# Nanobody mutations at the helical face of YgiN

The surface this nanobody covers on quinol monooxygenase YgiN, from Flavobacteriaceae, is mostly helical and mixes hydrophobic side chains with charged and polar ones. All structures and binding effects here are computed, and however believable, none has been measured.

Target sequence: MALVEVRSNKRSEFLNIMQEVALKTKEDHYCEKFEIYQDVENENIFSFFGSWKNPNGFRMHLKSDQFTMVLIALKLLKKNPEIRYFKNQMTMGIHGLKELRNILQAH

Starting nanobody: EVQLVESGGGLVQAGGSLRLFCAASGFTISSYLVAWLRQAPGKRREWVALILSDGEAGYADSVKDRFTISRDNAKNTVSLQMNSLKPEDTAIYFCARMQGRPYSLWGQGTQVTVSS

Computed backbone of the complex, before any changes:
């Protein structure tokens, strides 16, 4: 997951690169998800979410030409990106959150 | 009418050099992100290099340190200097303007053939 703020005069060029990156990354059979979101309150802020079937798939992505395009796009940012990597994370749906809330509310 | 035209291709011996040119007409090429791509026989088109409007450049691993993309805004062109050419560089080379999804404008391509 990455959170970025793009320089305002570079937003269009950034999106052009990242849209191509998204198309190429989704063609990767090991890529489960690659999504781009724009902040509703600041059009220059974007978040990127990617997930891969296994760690080798992610490492191959980091070596890929489309990741080289990502590195070039990062030069259009106002400041360094916030990048987070997650491995073996637990997933819970709304039912799991409600269950946890019930535990936290117990005396 | 907006157009991109590639030139400079040809036959060259392994270890040789070529310089490709991408000429724009009908628009100012310096306002856009420009990429070079190539397609070898029987293979998918692959990215080679790109150059941002501010001159920052990036390269595919297969060509890094051998190829250099550059821009000549006075001539409204982008060029690709190809050094230390290998037979696996044999392909049709295309330049493309990147604008939204997918690439918005392509040239017709120029053939590069590297003999061993």
């Amino acid at each position: 997951m990455a959170l970025v703020e793009v320089r305002s005069n570079k937003r269009s060029e950034f999106l052009n690169i990242m849209q191509e990156v998204a198309l190429k990354t989704k063609e990767d059979h090991y890529c489960e998800k690659f999504e781009i979101y724009q902040d509703v309150e600041n059009e220059n802020i974007f978040s990127f979410f990617g997930s891969w079937k296994n760690p080798n798939g992610f490492r191959m992505h980091l070596k890929s030409d489309q990741f080289t395009m990502v590195l070039i796009a990062l030069k259009l940012l106002k400041k360094n990106p916030e990048i987070r990597y997650f491995k073996n994370q637990m997933t819970m749906g709304i039912h799991g959150l409600k269950e946890l809330r019930n535990i936290l509310q117990a005396h | 009418e907006v157009q991109l035209v590639e030139s400079g291709g040809g036959l060259v011996q392994a270890g040789g050099s070529l310089r490709l040119f991408c000429a724009a007409s009908g628009f100012t090429i310096s306002s856009y992100l420009v990429a070079w791509l190539r397609q070898a026989p029987g293979k998918r088109r692959e990215w080679v290099a790109l150059i941002l409007s501010d001159g920052e450049a990036g390269y595919a691993d297969s060509v890094k340190d051998r190829f250099t993309i550059s821009r000549d805004n006075a001539k409204n062109t982008v060029s690709l200097q190809m050094n230390s050419l290998k037979p696996e560089d044999t392909a049709i080379y295309f330049c493309a303007r990147m604008q939204g999804r997918p690439y918005s404008l392509w040239g017709q391509g120029t053939q590069v053939t590297v003999s061993s």

Residues are numbered sequentially along each chain, not by an antibody scheme. Every mutation is in the binder, and each step modifies and is compared with the incumbent, the best design so far.

## Step 1

Problem: Up, down or flat: how do L52Y in CDR2 and R101Y in CDR3 affect predicted binding?

Solution: Down, sharply, so the starting design stays. In it, binder L52 rests against target E13, I17, I72 and L76, and binder R101 against target L23. The variant cannot be placed reliably. Tyrosine may be too bulky for leucine's site, but either mutation could be responsible.

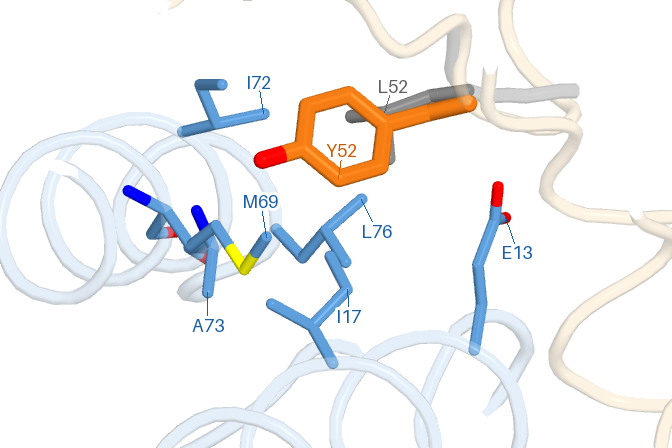
L52Y, with the variant laid onto the earlier pose near target E13, I17, I72 and L76, shows the old side chain in gray, the new in orange and target residues in blue. In every panel, a dashed line is a polar contact in that particular model; the description keeps to bonds found in a majority of the models.

## Step 2

Problem: Assume S53T and Y59R, both in CDR2, are introduced. Is binding predicted to drop?

Solution: No, it is predicted to rise, and both mutations carry forward. Threonine keeps serine's side-chain and backbone hydrogen bonds to target E13 and adds packing there, plausibly through its extra methyl group. Position 59 only grazes target T68 either way. Nearby, binder L50 replaces L52 against target I17, and binder P102 meets target E20 and L23 as R101 leaves L23. Neither mutation can be credited alone.

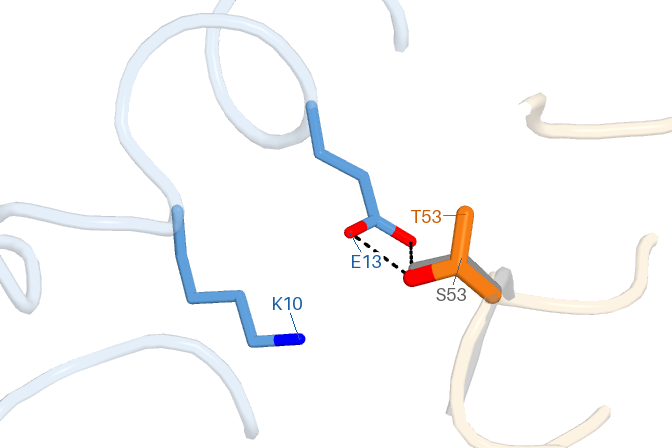
S53T is shown with target K10 and E13.

## Step 3

Problem: If we swap in L52M in CDR2 and Y103L in CDR3, does the modelled hold on the target change?

Solution: Yes, it weakens greatly, and the incumbent stays. Binder L52 lies against target E13, I72 and L76, while binder Y103 packs and hydrogen-bonds with target E20. Leucine cannot make that bond, and methionine is more flexible than the leucine it replaces, but with no dependable placement the cause is uncertain.

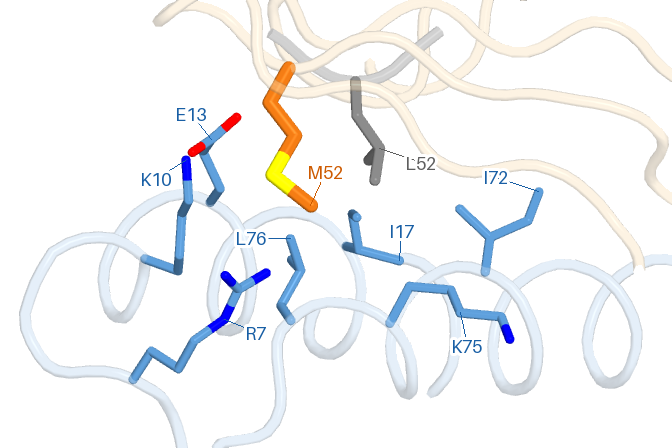
L52M is shown with target residues including E13, I17, I72 and L76.

## Step 4

Problem: Is there any predicted binding penalty from E56D in CDR2?

Solution: None, and no bonus either, so it is not adopted. The shorter aspartate still touches target K75 but loses glutamate's salt bridge to it, and binder L50 leaves target I17. That bridge apparently contributes little.

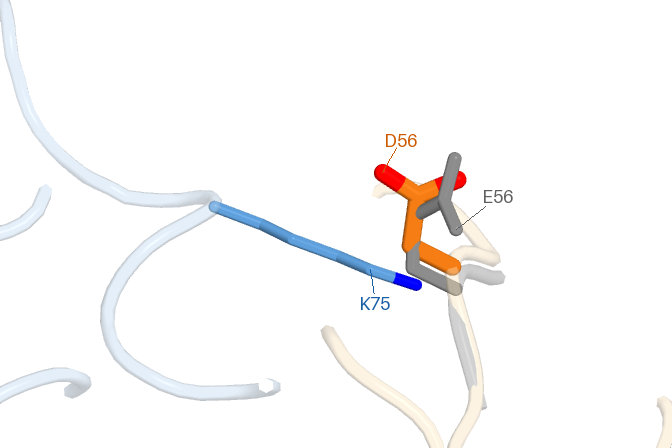
E56D is shown with target K75.

## Step 5

Problem: Does predicted binding go up, down or stay flat with L33A in CDR1 plus E56D?

Solution: Up, and both join the incumbent. Alanine keeps leucine's contact with target E13 but loses I17, and D56 again gives up the bridge to target K75. Binder T53 gains a hydrogen bond to target K10, binder D54 a salt bridge to target R7, and binder M98 packing against target N16. Since E56D alone is neutral, L33A probably drives the gain, perhaps by letting neighbouring loops settle closer.

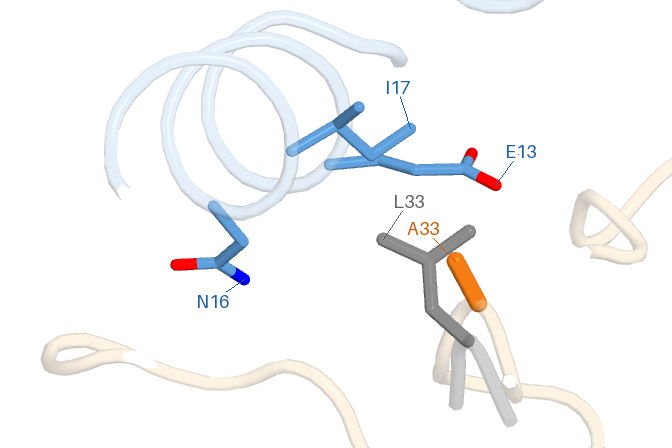
L33A is shown with target E13, N16 and I17.

## Step 6

Problem: Suppose G58I is made in CDR2. Is binding expected to fall?

Solution: Yes, it is predicted to fall, so G58 stays. Glycine only brushes target I72, whereas isoleucine presses against target T68 and I72. However, binder W47 and L50 both lose I72, and binder D54 loses its bridge to target R7. The added side chain seems to displace better packing than it supplies.

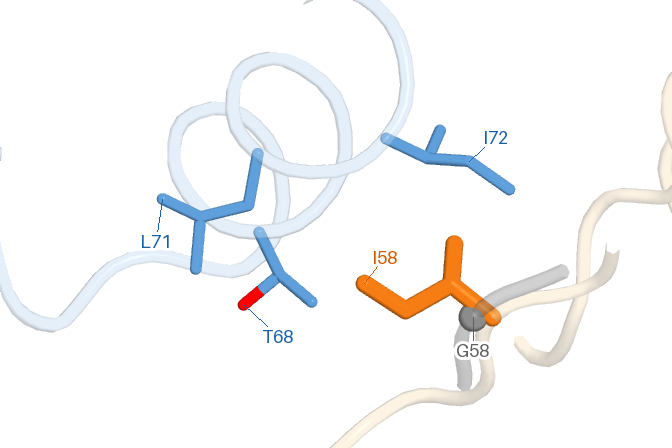
G58I is shown with target T68, L71 and I72.

## Step 7

Problem: With D54I in CDR2, is the binder predicted to hold on any differently?

Solution: Yes, it holds on better in the model, and this variant becomes the incumbent. Aspartate's salt bridge to target R7 gives way to isoleucine packing against target K75 and L76, while binder L52 leaves target E13. Covering a leucine and, presumably, lysine's hydrocarbon stem appears to be worth more than the charge pair.

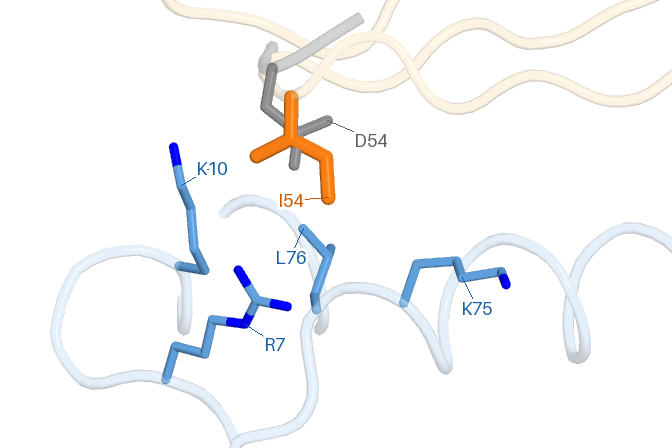
D54I is shown with target R7, K10, K75 and L76.

## Step 8

Problem: Does A57T in CDR2 carry a predicted binding penalty?

Solution: No, nor a bonus, and A57 remains. Both residues only skim target I72, so threonine's added hydroxyl and methyl seem to find no partner.

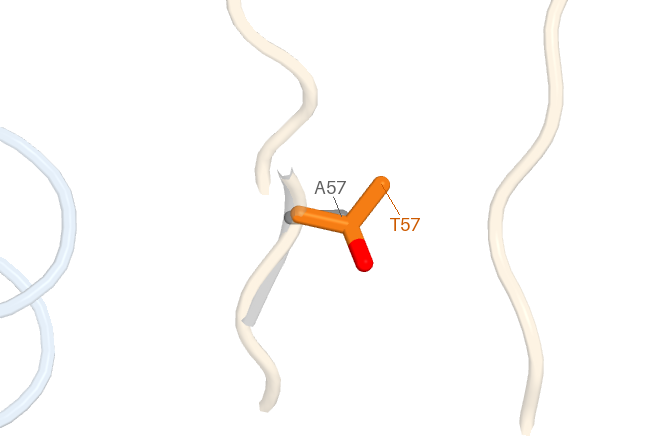
A57T is shown with no target residue near enough to draw.

## Step 9

Problem: Up, down or flat: what is predicted for G58K in CDR2 with Y103F in CDR3?

Solution: Far down, so neither is kept. Lysine reaches target T68 and I72, binder W47 and L50 lose I72, and binder D61 loses its backbone hydrogen bond to target D65. Phenylalanine retains tyrosine's packing against target E20. The echo of G58I suggests crowding at 58, though losing the hydroxyl at 103 may also matter.

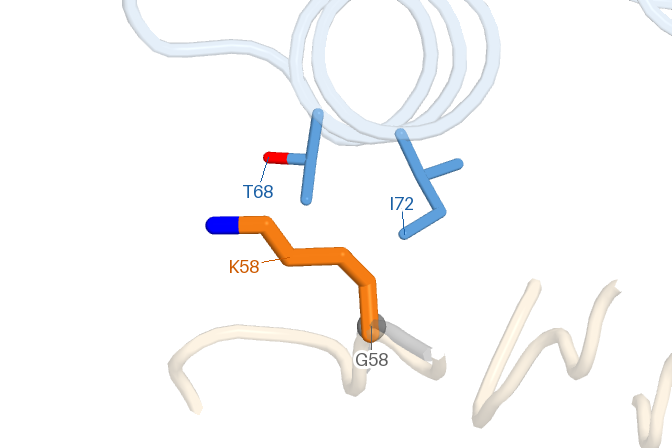
G58K is shown with target T68 and I72.

## Step 10

Problem: Assume L52I is introduced in CDR2. Is binding predicted to drop?

Solution: No, it is predicted to stay level, and L52 remains. Isoleucine, equally large and hydrophobic, covers the same target I72 and L76. A new salt bridge from binder framework R44 to target E27 brings no evident benefit.

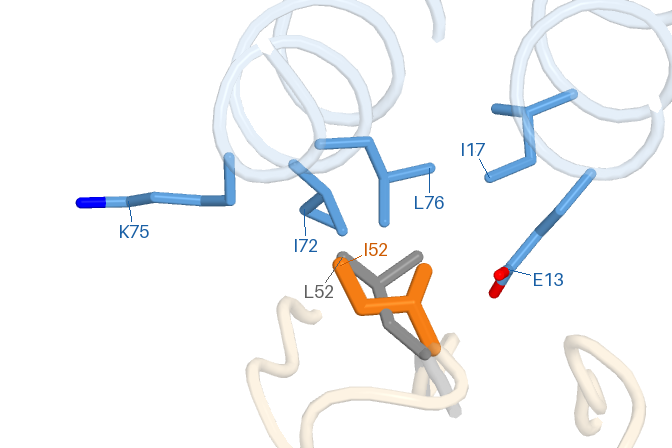
L52I is shown with target E13, I17, I72, K75 and L76.

## Step 11

Problem: If we swap in L52I with Q99N in CDR3, does the predicted grip change?

Solution: Not really, so the incumbent stands. Position 52 keeps target I72 and L76. Either amide at 99 hardly reaches target N16, which may be why shortening it matters little.

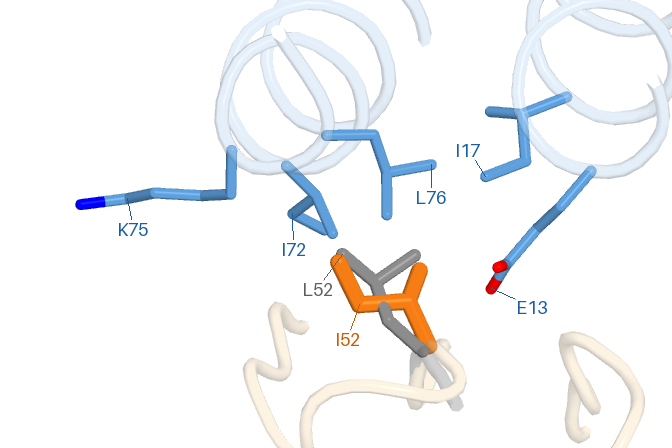
L52I is shown near target I72 and L76, with E13, I17 and K75 also drawn.

## Step 12

Problem: Any predicted penalty from S31D in CDR1 together with L52I?

Solution: None, and no gain, so neither is adopted. Position 31 has no lasting target contact as serine or aspartate, leaving the new charge without a partner. Binder I52 covers target I72 and L76, and the bridge from binder R44 to target E27 reappears.

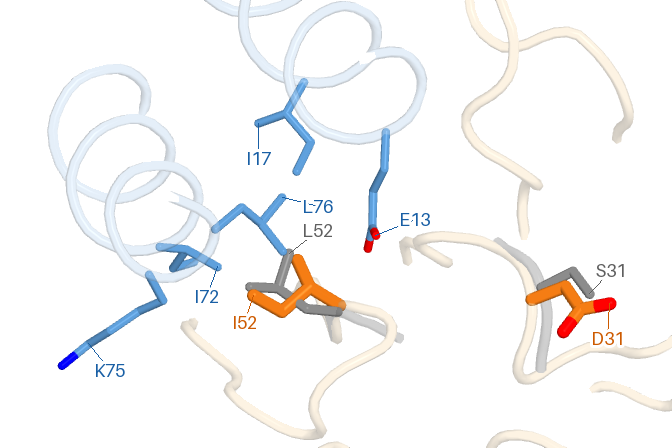
L52I and S31D are shown with target residues including I17, I72 and L76.

## Step 13

Problem: Do T53N in CDR2 and R101F in CDR3 send predicted binding up, down or nowhere?

Solution: Steeply down, and the incumbent stays. Asparagine keeps threonine's hydrogen bonds to target K10 and E13, while position 101 shifts from target Q19 to L23. Binder M98 loses target I17, although binder R44 and D56 gain bridges to target E27 and K75. These contacts do not explain so large a fall. An aromatic at 101 also features in step 1, but is never tested alone.

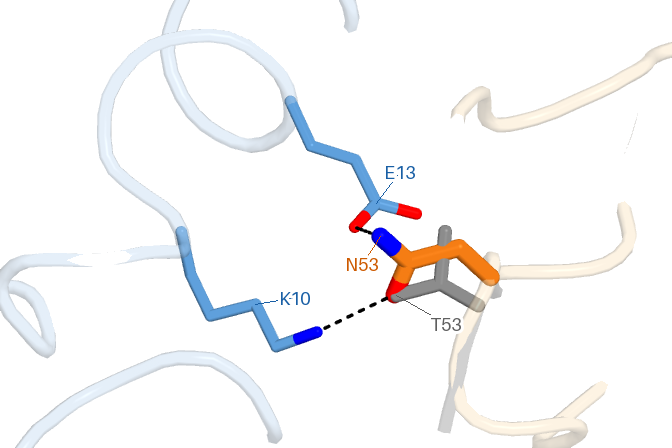
T53N is shown with target K10 and E13.

## Step 14

Problem: Suppose L52I and A57T are combined. Is binding expected to drop?

Solution: No, the prediction is level, as for each alone, and neither is kept. Binder I52 holds target I72 and L76, and T57 only brushes I72. A bridge from binder R44 to target E27 and a hydrogen bond from binder Y103 to target E20 add no apparent advantage.

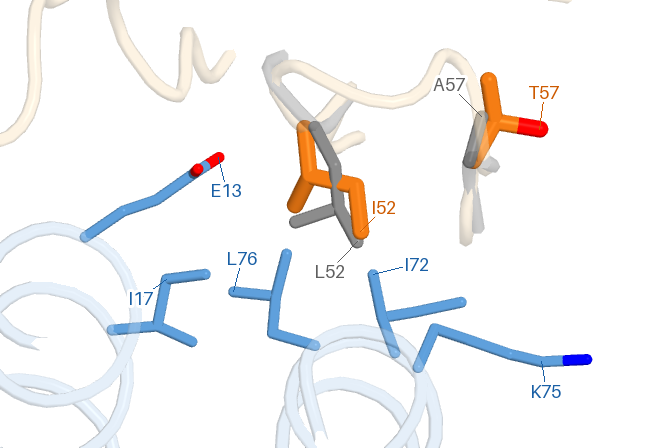
L52I and A57T are shown with target residues including I72, K75 and L76.

## Step 15

Problem: If we swap in L52I and R59Y, both in CDR2, does the modelled hold differ?

Solution: Not appreciably, so the incumbent remains. Packing at 52 is preserved, the restored tyrosine grazes target T68 just as arginine does, and binder D56 bridges to target K75. This indifference at 59 hints that S53T matters more in step 2.

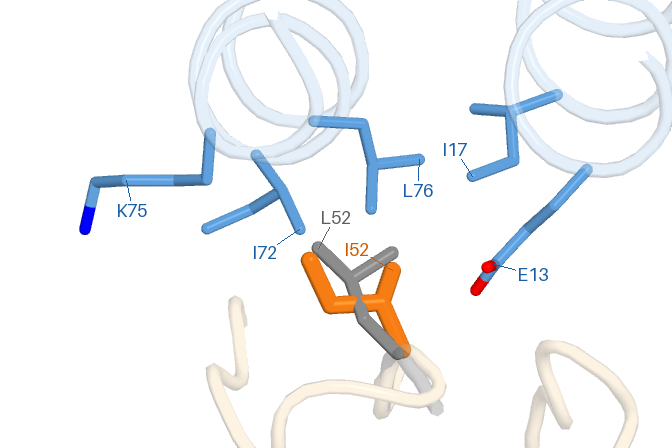
L52I is shown among target E13, I17, I72, K75 and L76.

## Step 16

Problem: Is a binding penalty predicted for L52I with R101G in CDR3?

Solution: Neither penalty nor bonus, and the incumbent stands. Glycine trades arginine's contact with target Q19 for a backbone hydrogen bond to target N16. Position 52 keeps its packing, and binder R44 again pairs with target E27. The long side chain at 101 seems dispensable.

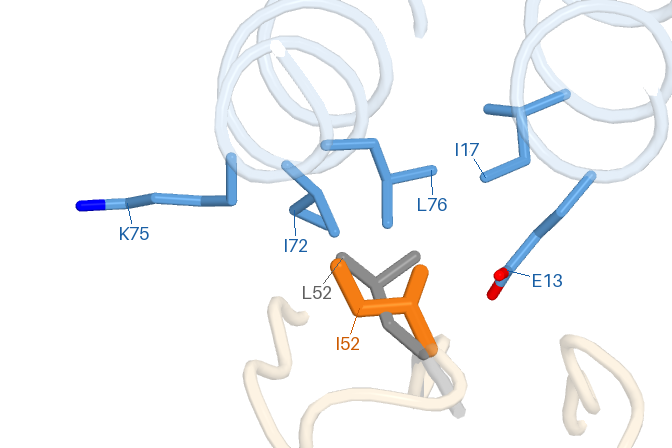
L52I is shown beside target residues including E13, I72 and L76.

## Step 17

Problem: Up, down or flat: how do I54K in CDR2 and Y103H in CDR3 affect predicted binding?

Solution: Down by a wide margin, so neither is kept. Lysine abandons target K75 and L76, lying against target K10 and near R7, where like charges probably repel. Histidine loses tyrosine's contact with target E20. Binder W47 loses target I72 and binder D61 its bond to target D65, while binder R44, R45 and L50 pick up target E27, K24 and M69. Either mutation could account for the loss.

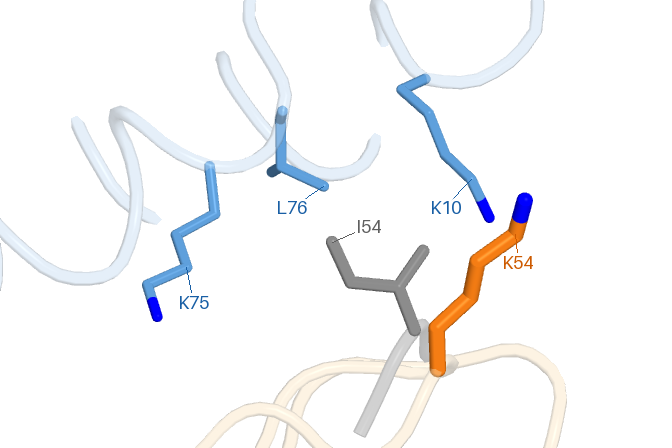
I54K is shown with target K10, K75 and L76.

## What the target wants

The best design comes from step 7. It carries L33A, S53T, D54I, E56D and Y59R, and is predicted to bind far better than the start, with a confidently modelled interface.

Final nanobody: EVQLVESGGGLVQAGGSLRLFCAASGFTISSYAVAWLRQAPGKRREWVALILTIGDAGRADSVKDRFTISRDNAKNTVSLQMNSLKPEDTAIYFCARMQGRPYSLWGQGTQVTVSS

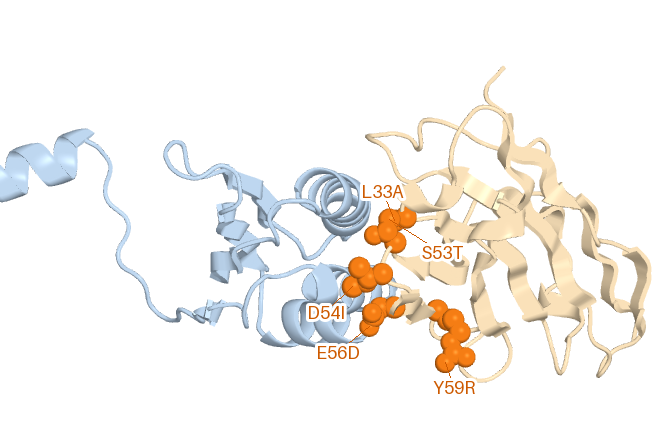
The final complex shows the target in pale blue, the binder in pale orange and the side chains changed from the start as orange spheres.

The predictions favor hydrophobic cover around target I72 and L76. Binder framework W47 spans target D65, T68, M69 and I72, binder L50 meets I17 and I72, leucine or isoleucine suits position 52, and isoleucine at 54 covers target K75 and L76. They also favor a small residue at binder 33 and threonine at 53, hydrogen-bonded to target K10 and E13. In CDR3, M98 and G100 make backbone bonds to target N16, while M98 and Y103 lie against target E20. Binder positions 31, 56, 57, 59 and 99 tolerate the changes tried, and extra salt bridges offer little by themselves.

The predictions argue against bulk at binder 58, where glycine seems to leave room for W47 and L50. Lysine at 54, tyrosine or methionine at 52, asparagine at 53, aromatics at 101 and replacing Y103 also deserve caution, though each is seen only alongside another mutation.